Student: The target is an antibiotic biosynthesis monooxygenase from Pseudomonas: MSRQVKGRFGLGKLLLIQATAQQTATLHEQLLAAATATLRLPGCMVCQLHASRRSARHWIMRFEWLDQQALQLSIDKVLEPLLQQLFDSGALSALQVFGGPDAFPPADVLDDVEPI

The starting minibinder is: GRKRIYYSIEVEFDGKLITLIMAEYVGDEVKAIEITKPPTEKEKQKYLNHVLDFLKNPESILPFLQ

Predicted complex (target, then binder):
Amino acid sequence: MSRQVKGRFGLGKLLLIQATAQQTATLHEQLLAAATATLRLPGCMVCQLHASRRSARHWIMRFEWLDQQALQLSIDKVLEPLLQQLFDSGALSALQVFGGPDAFPPADVLDDVEPI
Amino acid sequence: GRKRIYYSIEVEFDGKLITLIMAEYVGDEVKAIEITKPPTEKEKQKYLNHVLDFLKNPESILPFLQ
């Protein structure tokens, strides 16, 4: 049974996250913890956290999952609690979600993010 | 710039960015483009729930395209 499916299926997601000014350090720690927890879940193939060099308070989380079940598990165990907490605490000033059924973000969106 | 986004949630579908909610802050003034007042916590929760639904099933965004 193959663990990896080649190609770019619609099981990739990219989250662009912007914090309020007062929450930058706290949000970084929360996002790092969430990425670590996601990587430990079955079927998570990729979880990367990138901090923007151009704009303070911007992060990108990139996910790829083996299948829909793995995606659902990551959402239920990590992303929903994370996003709910960021929402409740007022830490989140912007959220953009990319990755439709067969799409990744446009290249110009990714060009605004420098390697960490 | 003097323009900044005060609060926004957007999702991408079929190569297009769809705004679920947005309020802009221009200079020292708050300017709500899509809302006449700041969103309540219940409204924010509604849009968070839409994001979660979209993550699970991208076709859940289709009602917003109308």

What does the site look like?

Tutor: It includes the target's strand from S93 to G99, the following loop with P101 and D102, and K13 on another strand. Helices contribute greasy I75, L83 and F87 and polar Q68, E80, Q84 and D88. Every structure and change in binding here is computed, and none is measured. The starting binder has no reliably predicted placement on the target.

Student: Is L48E/L52R tolerated without loss of affinity?

Tutor: No, affinity is predicted to drop. Two leucines in the binder's first helix become charged, which may spoil a hydrophobic face. Neither design docks convincingly, so that is only an inference.

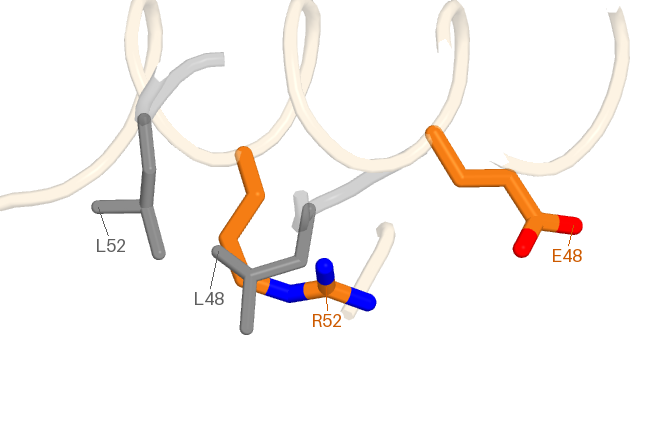
L48E/L52R, with the old binder laid onto the new pose and no target residue near enough to draw; close-ups show old side chains gray, new ones orange and target residues blue. Throughout, dashed lines are the polar contacts of just the one model drawn; the text counts only contacts that most of the models share.

Student: Does E10G/L52E/F54H compromise recognition of the target?

Tutor: Yes, predicted recognition suffers. Glycine generally destabilizes strands, and position 10 is in the binder's first, while the helix loses two hydrophobic side chains. There is still no dependable placement to interpret.

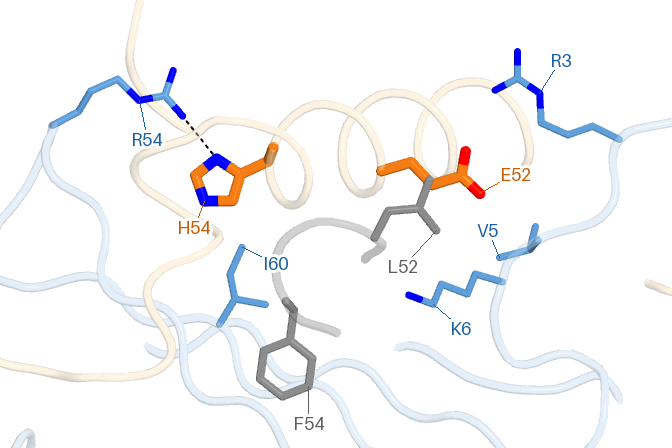
F54H/L52E, with the old binder laid onto the new pose, near target R3, V5, K6, R54 and I60.

Student: Should I prioritize E10D/L55R when choosing which binders to make?

Tutor: No, deprioritize it; predicted binding falls. The strand keeps its negative charge on a shorter side chain, and another helix leucine becomes charged. Docking stays uncertain, so contacts offer no explanation.

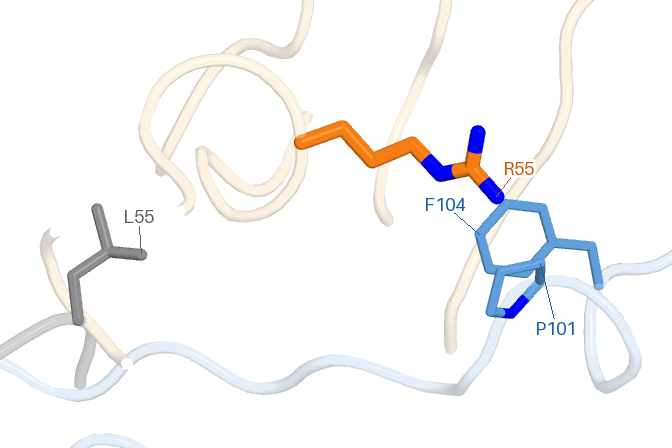
L55R, with the old binder laid onto the new pose, near target P101 and F104.

Student: Predict the consequence of V11R/Q45Y/L52D for target engagement.

Tutor: Probably weaker engagement. Charges replace a strand valine and a helix leucine, and the tyrosine added to the helix evidently doesn't make up for them. No trustworthy complex emerges to tell the effects apart.

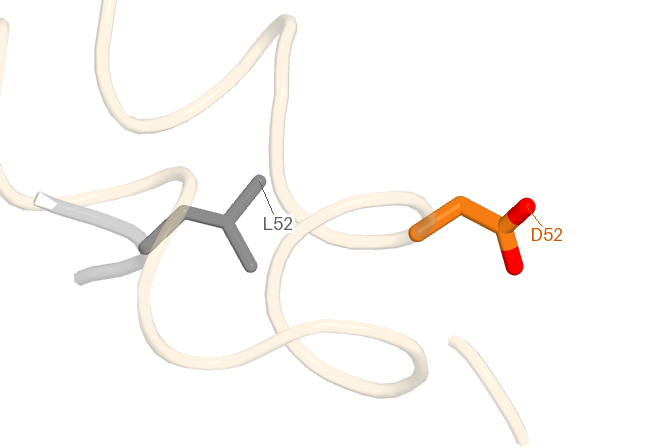
L52D, with the old binder laid onto the new pose and no target residue near enough to draw.

Student: If K44H/F54K went into the binder, would the complex be more or less stable?

Tutor: Less stable, by prediction. Both are in the first helix. Swapping an aromatic ring for lysine could remove useful packing surface, but the binding mode remains unresolved.

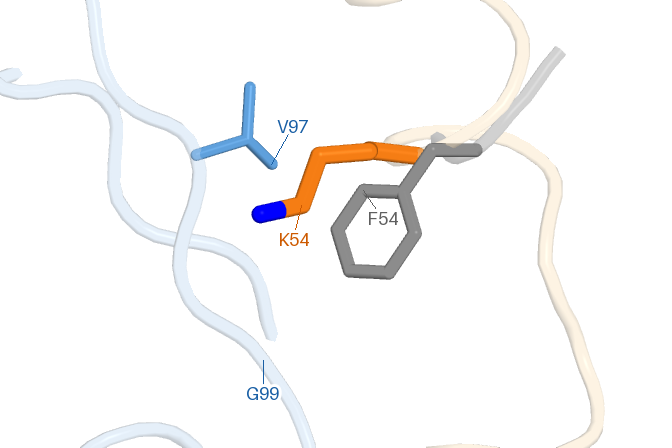
F54K near target V97 and G99.

Student: Would ordering L48T/L52N give me a better binder than I have now?

Tutor: No, a worse one is expected, again with no clear docking. These replacements are polar but uncharged, hinting that losing the leucines matters in itself. The starting design remains the current lead.

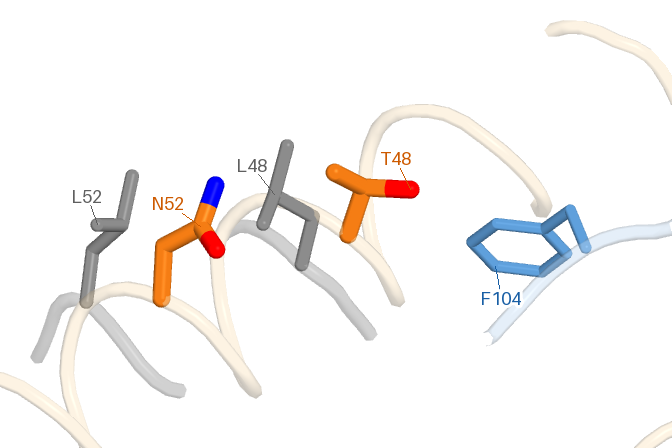
L48T/L52N, with the old binder laid onto the new pose, near target F104.

Student: Is E10K/F13D tolerated without loss of affinity?

Tutor: Yes, and predicted affinity even improves, making this the current lead. A defined complex appears, with the binder's first strand running along the target's: binder Y7 and I9 form backbone hydrogen bonds with target V97 and L95. The new K10 rests against target A94, while D13 makes no lasting contact. That points toward the lysine, although neither mutation appears alone.

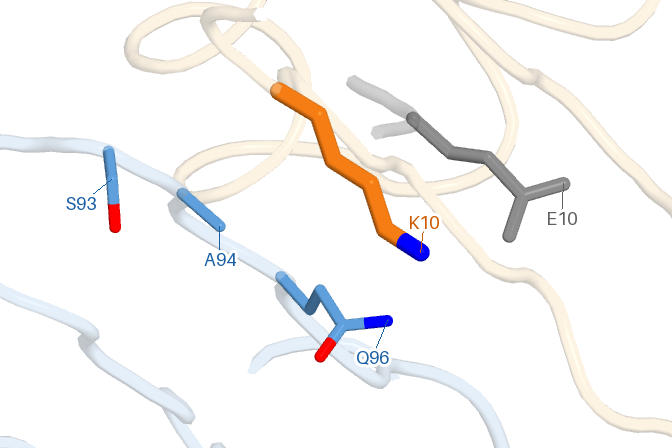
E10K, with the old binder laid onto the new pose, near target S93, A94 and Q96.

Student: Does K3F/Y7I/I9D compromise recognition?

Tutor: Yes, severely in the prediction, and the defined placement disappears. Binder K3 only grazes target P101 and D102, but Y7 and I9 hold the strand pairing, and I9 also leans on target F87. Aspartate is a poor strand former and a poor partner for that ring, so I suspect I9D.

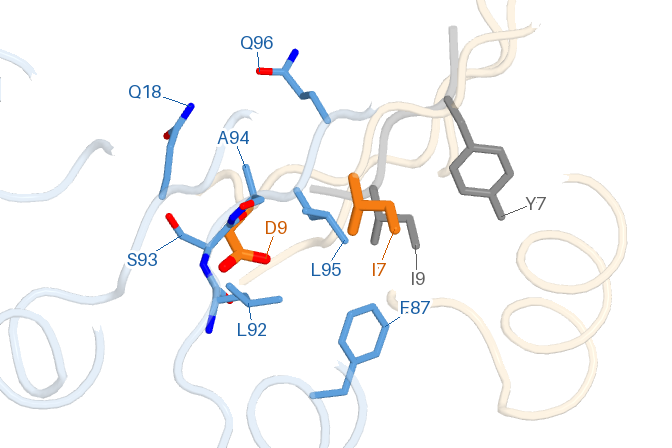
Y7I/I9D, with the variant laid onto the earlier pose, near target F87, L95 and Q96.

Student: Should I prioritize Y6I/K10S/K44I?

Tutor: No, predicted binding falls sharply and docking becomes unreliable. In the current lead, binder Y6 hydrogen-bonds to target Q96 and lies against F98. Isoleucine has neither the hydroxyl nor the ring. Serine also offers less surface than K10 does to target A94, while binder K44 merely brushes target F87.

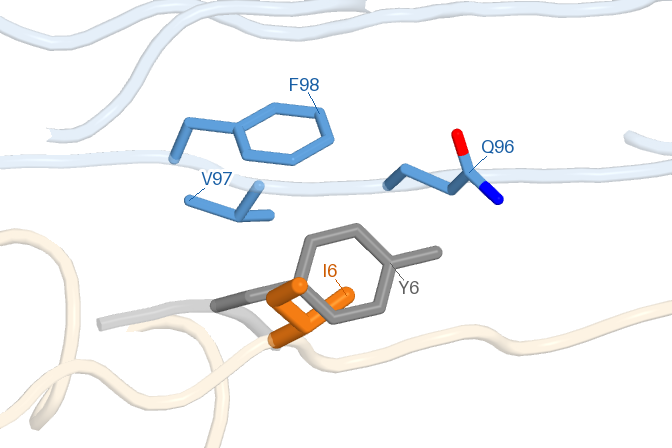
Y6I near target Q96, V97 and F98.

Student: Predict the consequence of Y6Q/K10Q/L52R.

Tutor: Probably much weaker engagement, with no settled complex. Binder Y6 and K10 are again replaced together, and L52, which sits against target E80, goes too. Glutamine can hydrogen-bond and arginine could pair with E80, but those possibilities apparently don't replace the existing packing.

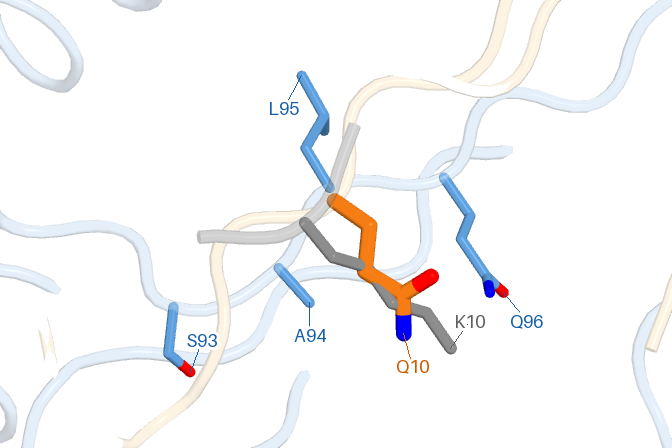
K10Q near target S93, A94, L95 and Q96.

Student: With D13F/D14E, would the complex be more or less stable?

Tutor: It is predicted to be less stable. Neither position, at the strand's end and in the next loop, holds the target before or after. Yet the binder moves: its S8 and K10 pair with target L95, and K10 also with V97. Meanwhile binder I5 loses its backbone bond to target G99, and Y6 leaves Q96 and F98. New backbone bonds don't guarantee a better complex.

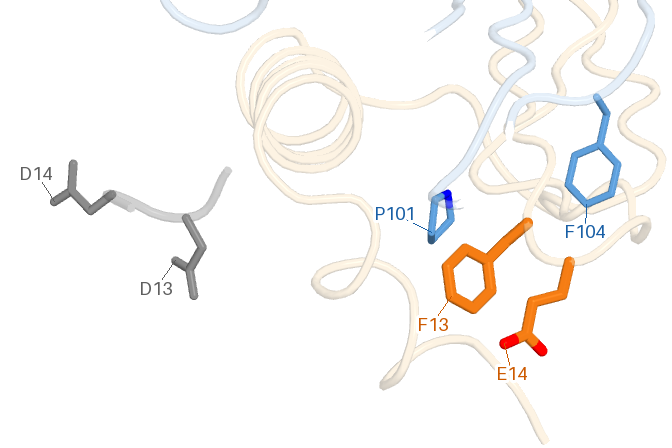
D13F/D14E, with the old binder laid onto the new pose, near target P101 and F104.

Student: Would ordering D13F/E41D give me a better binder?

Tutor: No, the prediction is a worse binder whose placement is uncertain. Neither binder D13 nor the helix residue E41 has a persistent target contact in the current lead, so contacts don't explain this.

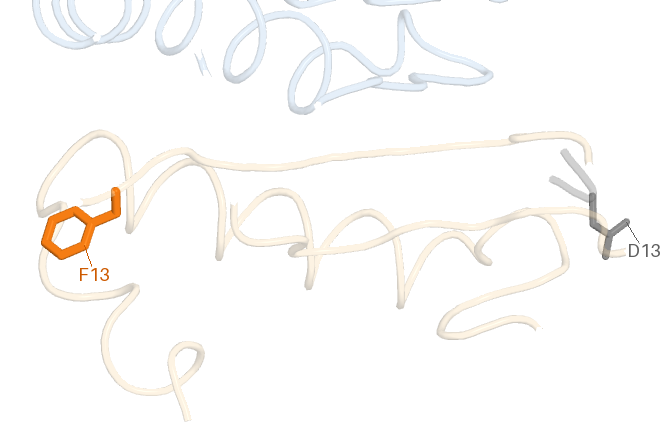
D13F, with the variant laid onto the earlier pose and no target residue near enough to draw.

Student: Is S8V/I9V tolerated without loss of affinity?

Tutor: No, modelled affinity drops, along with confidence in the docking. Valine suits strands, but it changes the surface that binder S8 presents to target Q96. It is also a carbon shorter than I9, so it may reach target F87 less well.

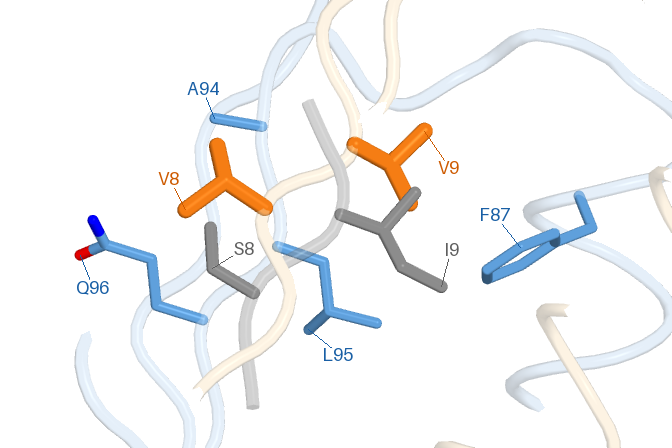
S8V/I9V near target F87, A94, L95 and Q96.

Student: Does I9V/K44R compromise recognition?

Tutor: Yes, predicted recognition is compromised, and the complex is again ill defined. K44R keeps the charge at a position that only skims target F87. With I9V common to both of these variants, the shortened strand side chain is the likelier cause.

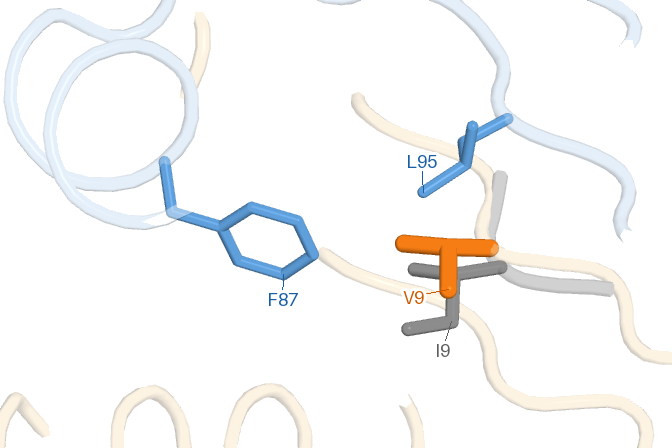
I9V near target F87 and L95.

Student: Should I prioritize D13F/L17K/K56R?

Tutor: Yes, predicted binding rises greatly, and this becomes the current lead. Where D13 made no contact, binder F13 nestles against target F87, L92 and S93 and forms a backbone bond with S93. The strand slides by two residues, so binder Y7 pairs with target G99 instead of V97, and binder R4 reaches target D102. Binder R56 keeps the backbone hydrogen bond to target Q68 but gives up the lysine's packing against Q72 and I75. Loop position 17 stays out of the interface.

The ring suits that greasy patch, but D13F also occurs in two variants predicted to bind worse, so the gain belongs to the combination.

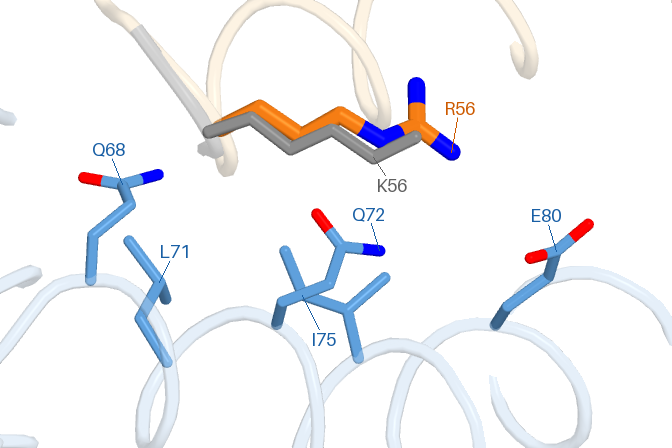
K56R near target Q68, L71, Q72, I75 and E80.

Student: Predict the consequence of Y25R/Q45N.

Tutor: Probably no change in engagement, so the current lead stays. On the binder's second strand, position 25 loses a marginal contact with target Q96. In the helix, the shorter N45 gives up the hydrogen bond to target Q84. Binder Y6 also trades target F98 for F104 and P105. The lost contacts appear dispensable or compensated.

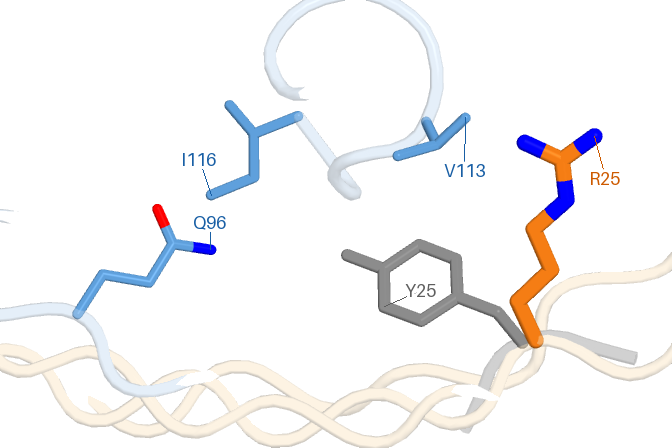
Y25R near target Q96, V113 and I116.

Student: With Y7F/K10E, would the complex be more or less stable?

Tutor: Much less stable, as modelled. The strand is repositioned: binder residue 7 pairs with target S93 instead of G99. Binder K10 had rested against target Q96, whereas E10 hydrogen-bonds to it and pairs with V97. Binder R56 gains salt bridges to target D76 and E80, but R2 and R4 lose their hold on target D102. The earlier alignment seems worth more than the new bonds, though either mutation could cause the move.

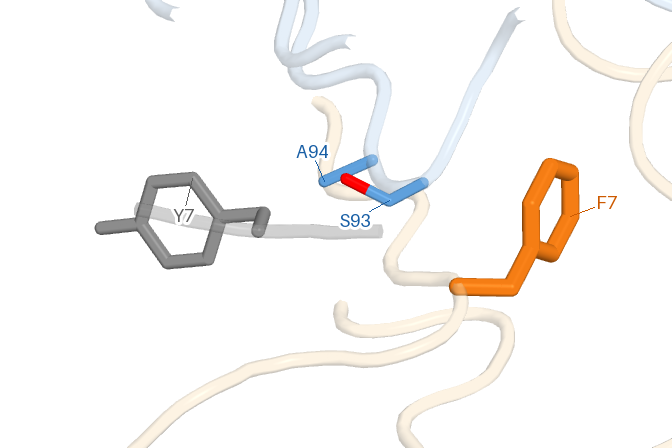
Y7F, with the old binder laid onto the new pose, near target S93 and A94.

Student: Would ordering Q45R/L55G give me a better binder?

Tutor: No, an equivalent one is predicted, and the current lead stays. Binder position 45 again loses its hydrogen bond to target Q84. G55 gives up the leucine's packing against target K13 and I75 but keeps the backbone bond to K13, which needs no side chain. Binder R56 gains contact with target Q72 and a salt bridge to E80, perhaps offsetting the losses.

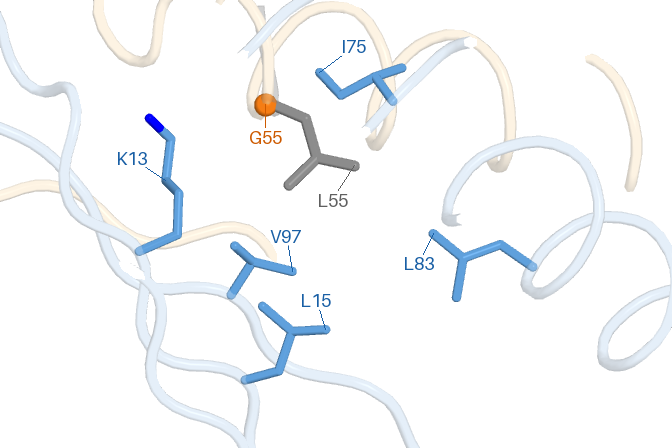
L55G near target K13, L15, I75, L83 and V97.

Student: Is K44D/F54M/L55K tolerated without loss of affinity?

Tutor: No, predicted affinity falls steeply, and the binder no longer docks reliably. Methionine replaces the ring that covers target V97, F98 and G99. Binder K55 would put a positive charge near target K13, and D44 a negative one near target D88. Since glycine is tolerated at 55 in the previous variant, any harm there more likely comes from adding lysine than from losing leucine.

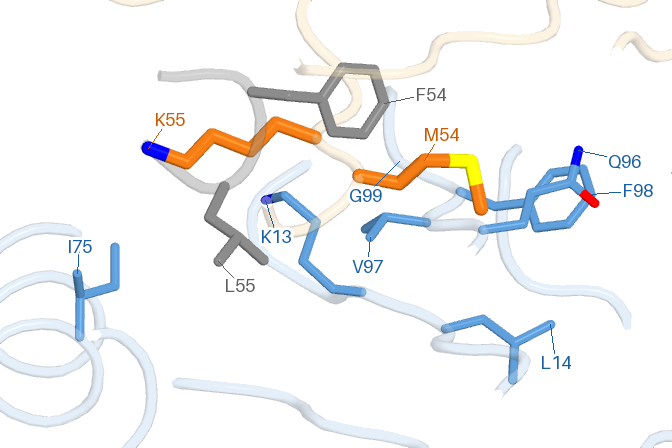
F54M/L55K, with the variant laid onto the earlier pose, near target K13, I75, V97, F98 and G99.

Student: Which design comes out best overall?

Tutor: The current lead, with a confidently modelled interface and far better predicted binding than the start. Position 13 is back to phenylalanine, so the net change is E10K/L17K/K56R: GRKRIYYSIKVEFDGKKITLIMAEYVGDEVKAIEITKPPTEKEKQKYLNHVLDFLRNPESILPFLQ

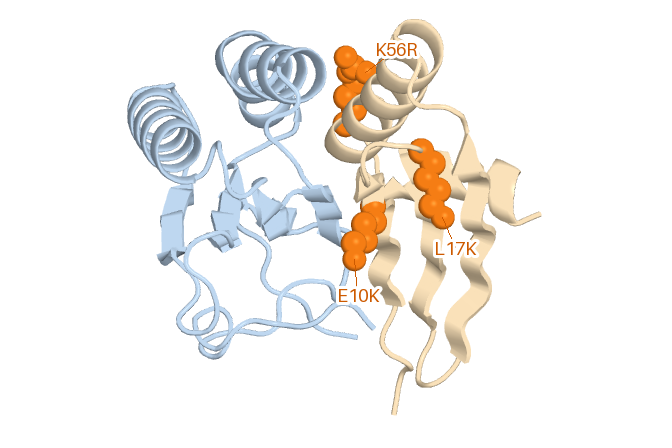
The final complex, with the target pale blue, the binder pale orange and side chains that differ from the start as orange spheres.

Student: What does this target want from a binder?

Tutor: The predictions favor a strand that pairs with the target's, with binder Y7, I9, V11 and F13 opposite target G99, V97, L95 and S93. They favor hydrophobic side chains at 9, 11 and 13, with the last two against target F87, and an aromatic at 6 beside target F98. Lysine is the preferred residue at 10, next to target Q96, and binder R2 and R4 suit the acidic target D102.

From the helix, they favor greasy L48 against target L83 and F87, L52 against E80, and the F54 ring over target V97 to G99. Binder positions 55 and 56 hydrogen-bond through their backbones to target K13 and Q68, while the side chains at 25 and 45 look more forgiving.

Avoid shortening or charging I9, making the helix's hydrophobic face polar, placing like charges beside target K13 or D88, and trading the strand alignment for new salt bridges. Because the mutations all come in groups, each single-position preference remains an inference.